The target is a GIY-YIG domain-containing protein from Alphaproteobacteria.

Target sequence: MRKPSSPEPAKREWFLYILECAGGRLYTGITLNLETRFEAHISGKGARFTRSYPPERIVFTCSFESRSEAQKAEYAVKRMPAAAKRQMIDEAAEENGLKIWANRKD

Starting minibinder: GFKVVPEGPNLSEEAERVKRILERRFGERLEGFTVRLKEYSPKIVKITVERNGEEVAVATNVAVSRVVKMLRFILERLLQ

All structures and binding changes here are computed predictions, not measurements.

## Tryptophan at 44

The binder's I44, on strand 3, rests against the target's F60, C62 and F64. What does I44W do to binding?

It sharply impairs predicted binding, and the candidate cannot be placed reliably on the target. Tryptophan is probably too bulky for this hydrophobic patch. The starting sequence remains the working design, the best so far and the base for the next candidate.

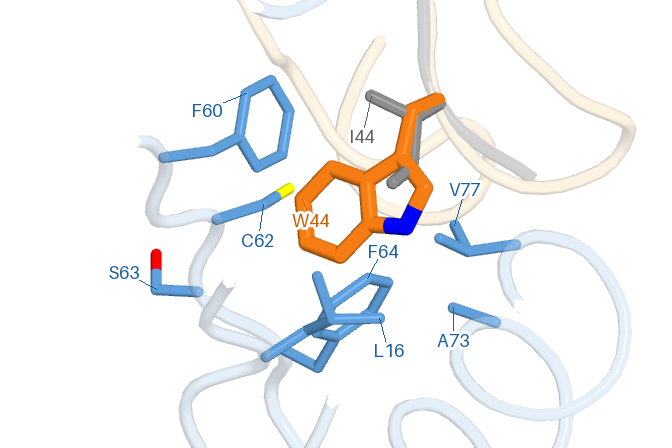
I44W overlaid on the earlier pose, with the old side chain gray, the new one orange, and target residues including F60, C62 and F64 blue. In every panel, a dashed line is a polar contact in that particular model; the discussion ignores those that don't recur across predictions.

## A pair on strand 4

The binder's E55 grazes target W101, while its V58 lies against that ring and makes a backbone hydrogen bond with target K99. Does E55K+V58A help, hurt or neither?

Neither: predicted binding is about the same, so the pair is dropped. A58 keeps valine's contacts, and K55 meets W101 and forms a salt bridge with target E95. A gain and a loss may be cancelling out.

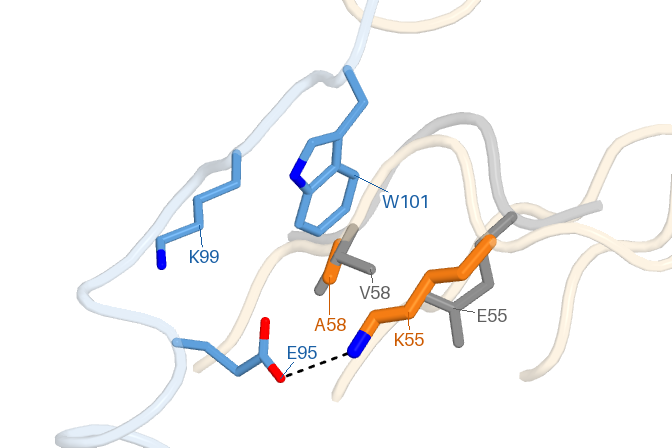
E55K+V58A beside target E95, K99 and W101.

## Alanine alone at 58

What is the effect of V58A alone, which trims the binder's valine beside target W101?

Negative, by prediction. The backbone bond to target K99 survives, but alanine presumably covers less of W101. That suggests E55K was compensating in the previous candidate.

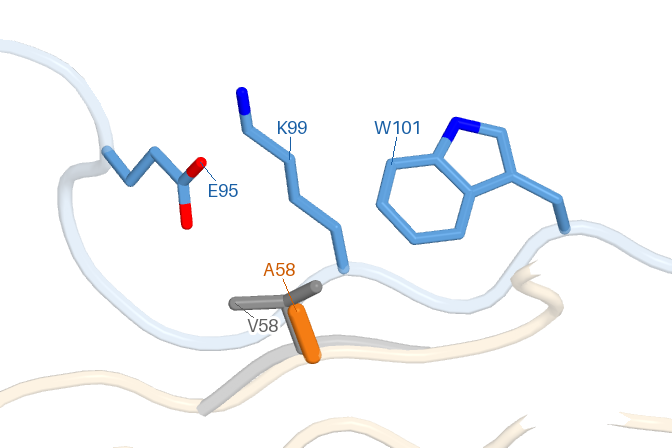
V58A beside target E95, K99 and W101.

## Two mutations on helix 2

The binder's R66 forms salt bridges with target E13 and E65 and a hydrogen bond with S63, while its L78 touches target I100 and A102. Is R66H+L78I a good idea or a bad one?

A good one: predicted affinity rises, and this becomes the working design. H66 lies against target F64 and E65, and I78 keeps only I100. Elsewhere, binder Y40 gains a hydrogen bond to target E91. A compact ring may suit the surface near F64 better than a flexible arginine, though this candidate cannot separate the two mutations.

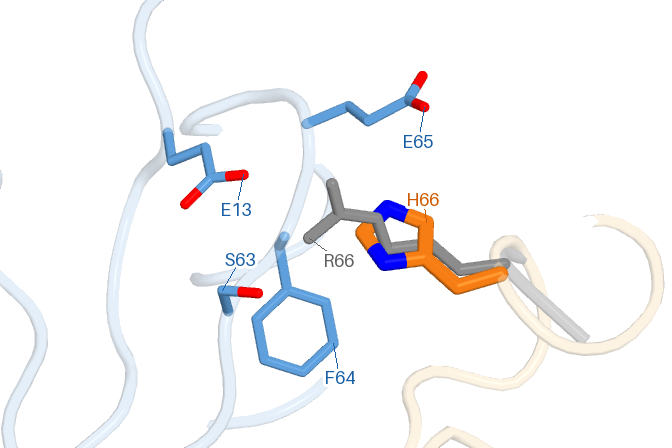
R66H among target E13, S63, F64 and E65.

## Isoleucine at 40

On strand 2, the binder's Y40 leans on target M88 and E91, hydrogen bonding to the latter. What's the verdict on Y40I?

Unfavorable: modelled binding is much weaker, with no dependable placement. Isoleucine is hydrophobic but lacks tyrosine's reach, flat ring and hydroxyl, any of which could matter here.

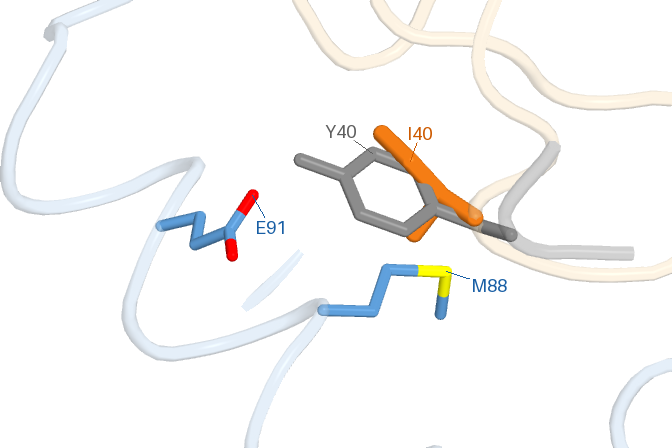
Y40I overlaid on the earlier pose, near target M88 and E91.

## Moving a charge along strand 2

The binder's K38 forms a salt bridge with target E91, which its Y40 also touches. Is K38L+Y40R likely to harm binding?

Yes, the predicted harm is large, and the complex becomes uncertain. Leucine cannot keep the salt bridge, and arginine may be a poor substitute for a ring against target M88. Either could be responsible.

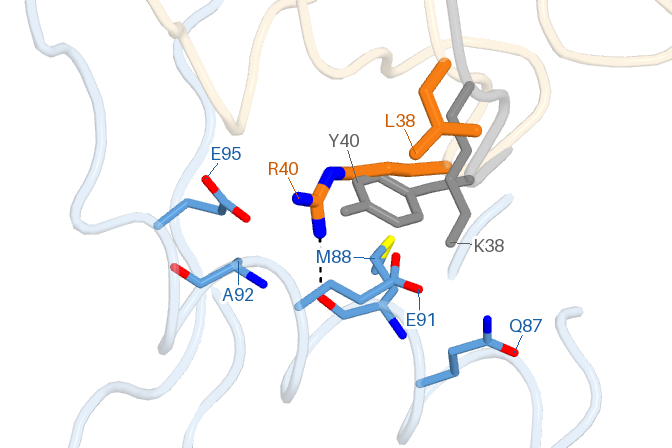
K38L+Y40R near target Q87, M88, E91 and E95.

## Larger side chains at 56 and 63

The binder's V56, on strand 4, pairs its backbone with target W101, and its loop residue A63 touches target F64. What does V56M+A63I do to binding?

It greatly weakens predicted binding, leaving no trustworthy pose. Isoleucine may crowd F64 where alanine fits, though methionine could also disturb the strand pairing.

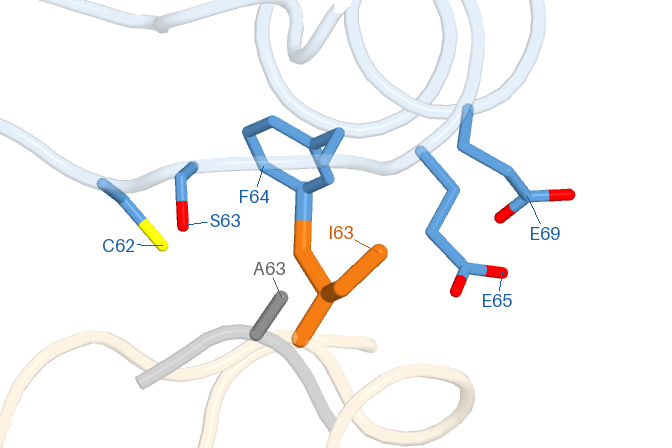
A63I beside target C62, S63, F64 and E65.

## Tryptophan at 41

The binder's S41, on strand 2, only brushes target A76 and M80. Does S41W help, hurt or make no difference?

It hurts badly in the prediction, and no convincing complex emerges. The largest side chain probably needs more room than this site offers.

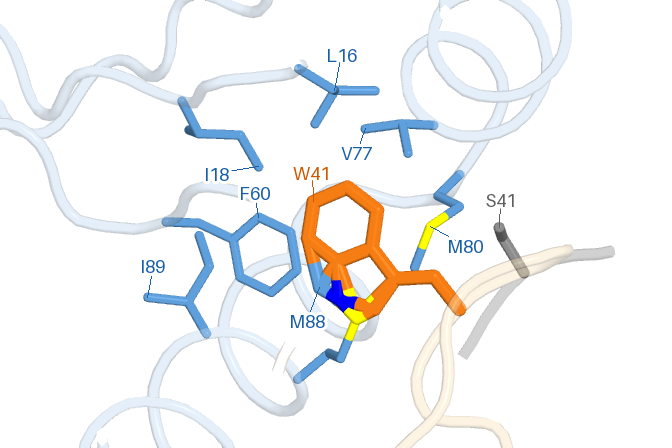
S41W with target F60, V77, M80 and M88.

## Mutations at 40 and 57

The binder's Y40 hydrogen bonds to target E91, and its A57, on strand 4, sits against target I100. How does Y40F+A57I affect binding?

Negatively: the computed loss is large and the pose unreliable. Phenylalanine lacks the hydroxyl for that bond, while isoleucine may crowd the paired strands, so the hydroxyl's own importance stays unresolved.

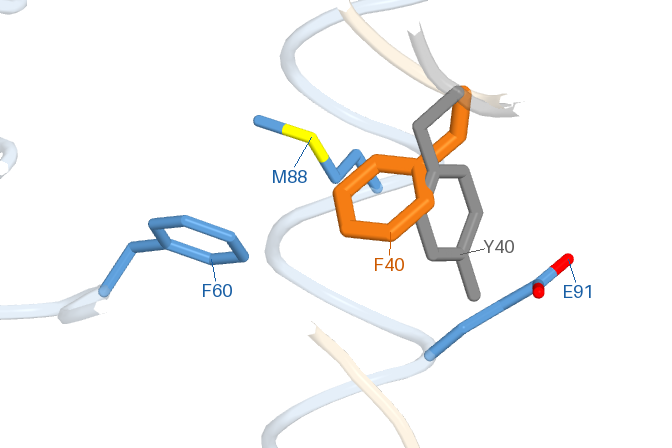
Y40F overlaid on the earlier pose, near target F60, M88 and E91.

## Valine at 61

The binder's loop residue N61 touches target F60 and hydrogen bonds to the backbone of target T61. Is N61V a good idea or a bad one?

A bad one: expected binding drops steeply, and the binder's position is unclear. Valine's side chain cannot make that hydrogen bond, which may be what anchors the loop.

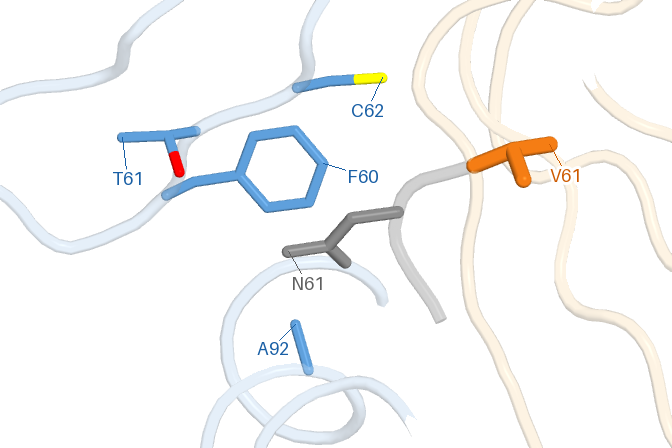
N61V overlaid on the earlier pose, beside target F60, T61 and C62.

## Mutations at 40 and 74

The binder's Y40 contacts target M88 and E91, while its I74, on helix 2, meets target L98 and I100. What's the verdict on Y40E+I74M?

Unfavorable, with far weaker predicted binding and no settled pose. Glutamate would put a negative charge beside E91 and remove the ring from M88, a plausible cause, although I74M may contribute.

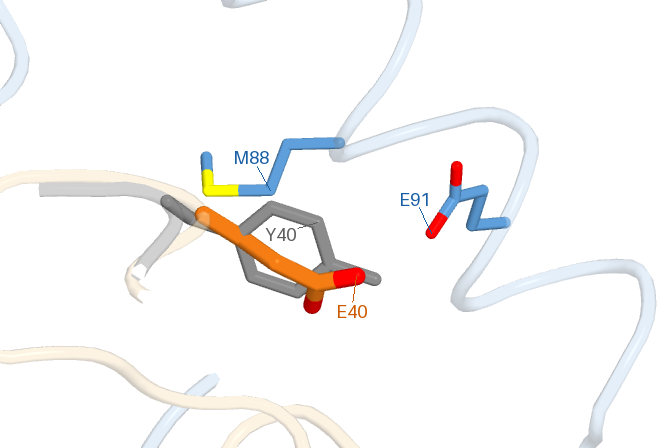
Y40E overlaid on the earlier pose, near target M88 and E91.

## Asparagine at 41

The binder's S41 still makes only glancing contact with target A76 and M80. Is S41N likely to be harmful?

No, it is predicted to be beneficial, and it joins the working design. N41 settles against both target residues. A modest increase in size seems to fill a space that tryptophan overfills.

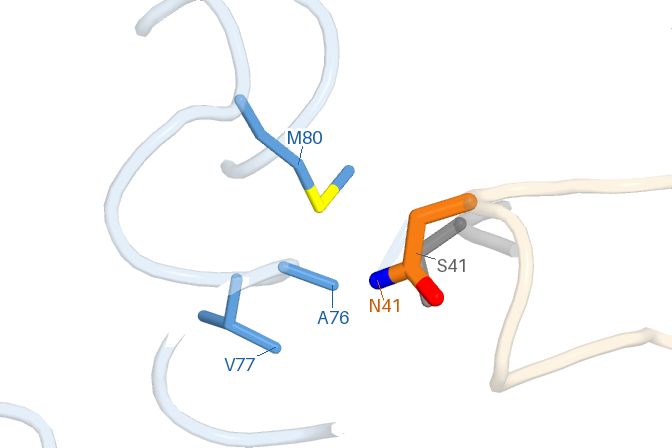
S41N beside target A76, V77 and M80.

## Mutations at 44 and 59

The binder's I44 presses on target F60 and F64, and its A59, on strand 4, skims target G97 and L98. What does I44V+A59L do to binding?

It severely impairs modelled binding, and the candidate has no reliable fit. Valine may leave a gap, while leucine may push the paired strands apart.

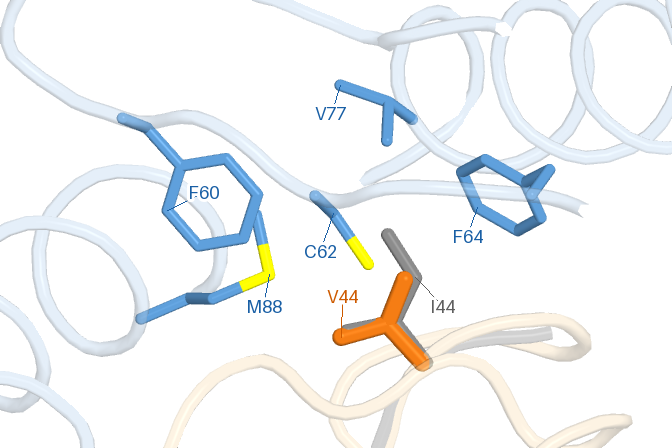
I44V overlaid on the earlier pose, among target F60, C62, F64 and M88.

## Mutations at 44 and 70

The binder's I44 sits on target F60 and F64, and its M70, on helix 2, touches target L98. Is I44W+M70L helpful, harmful or neutral?

Very harmful to predicted binding, with no credible pose. I44W alone behaved the same way, so its bulk is the likelier cause, and little can be concluded about M70L.

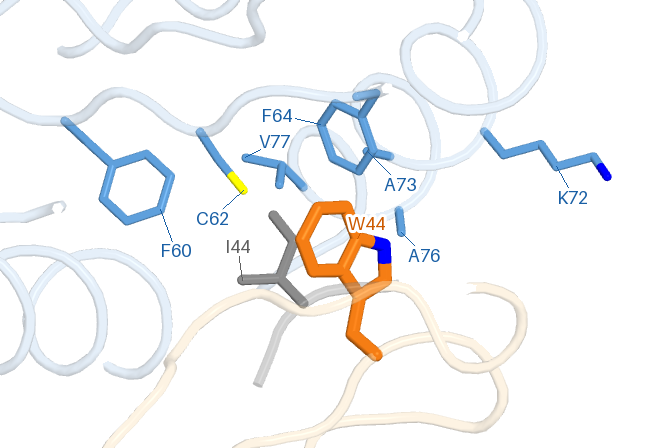
I44W among target F60, C62, F64, A73 and V77.

## Valine alone at 44

What is the effect of I44V, which shortens the binder's side chain against target F60 and F64 by one carbon?

Negative, and the predicted loss is large. V44 scarcely reaches target F60, F64 and M88. Together with the tryptophan result, this suggests a patch closely matched to isoleucine's size.

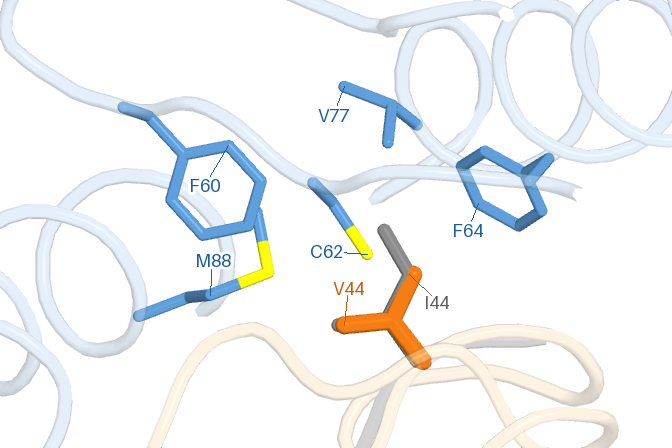
I44V among target F60, C62, F64 and M88.

## Larger rings on helix 2

The binder's H66 rests on target F64 and E65, and its M70 on target L98. Is H66Y+M70W a good idea or a bad one?

A bad one, as computed binding falls. Y66 keeps histidine's contacts, adds target S63 and hydrogen bonds to target E13. W70 keeps L98 and reaches target S6 and P7. These added contacts do not explain the decline.

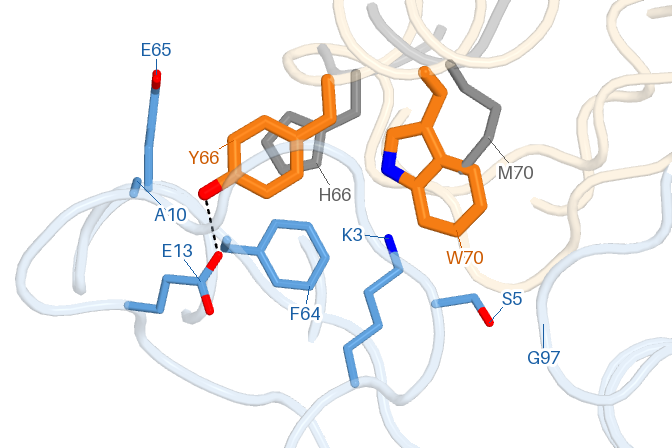
H66Y+M70W with target residues including S5, E13, F64 and E65.

## Leucine at 78

The binder's I78 touches target I100. What's the verdict on I78L, which restores the starting residue?

Indifferent: predicted binding shows no real change, so I78 stays. Leucine also meets I100, while elsewhere binder K43 loses a salt bridge to target E69. Since either isomer seems to serve, R66H probably drove the earlier gain from R66H+L78I.

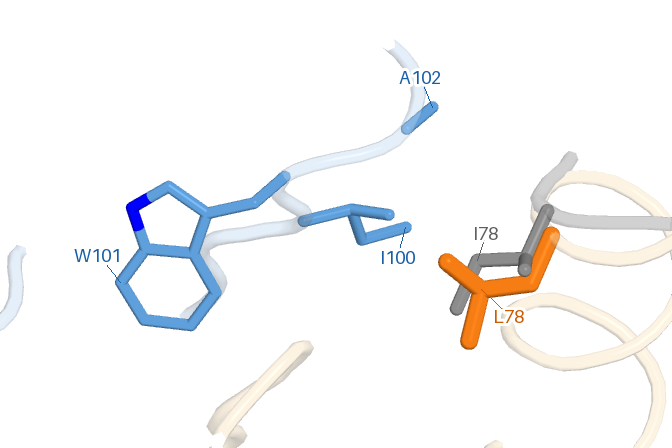
I78L beside target I100, W101 and A102.

## Tyrosine at 43

The binder's loop residue K43 forms a salt bridge with target E69 and lies against target A73 and the positively charged K72. Is K43Y likely to harm binding?

No, predicted binding improves, and the mutation is kept. Y43 gives up the salt bridge but covers target K72, A73 and A76. Relief of charge repulsion and a broad ring on the helix surface probably outweigh that loss.

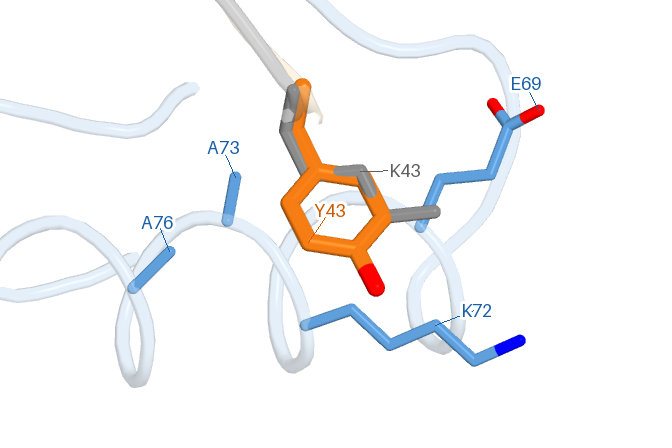
K43Y beside target E69, K72, A73 and A76.

## What this target wants

The best design of the series carries S41N+K43Y+R66H+L78I. It has a confidently modelled interface and is predicted to bind far better than the start.

Its sequence: GFKVVPEGPNLSEEAERVKRILERRFGERLEGFTVRLKEYNPYIVKITVERNGEEVAVATNVAVSHVVKMLRFILERILQ

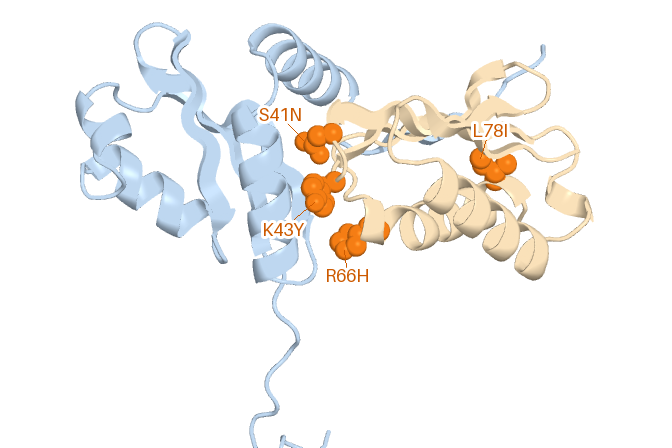
The whole final complex, with the target pale blue, the binder pale orange and side chains that differ from the start as orange spheres.

The predictions favor a binder whose residues 56 to 60 pair backbones with target G97, K99 and W101, with valine preferred to alanine at binder position 58. Alongside, the binder's helix 2 covers target L98 and I100 with mostly hydrophobic side chains, and accepts leucine or isoleucine at 78.

Three binder positions appear especially demanding: isoleucine at 44 against target F60 and F64, tyrosine at 40 against target M88 and E91, and asparagine at 61 bonding to the backbone of target T61. Around them, the predictions favor a modestly sized asparagine at 41, an uncharged ring at 43 and probably histidine at 66.

They argue against tryptophan at binder positions 41 or 44, shortening 44, and putting a branched hydrophobic residue at 40 or 61. Enlarging 56, 57, 59, 63, 66 or 70 also looks risky, though that evidence comes only from paired mutations. On this target, a close fit seems to count for more than added bulk.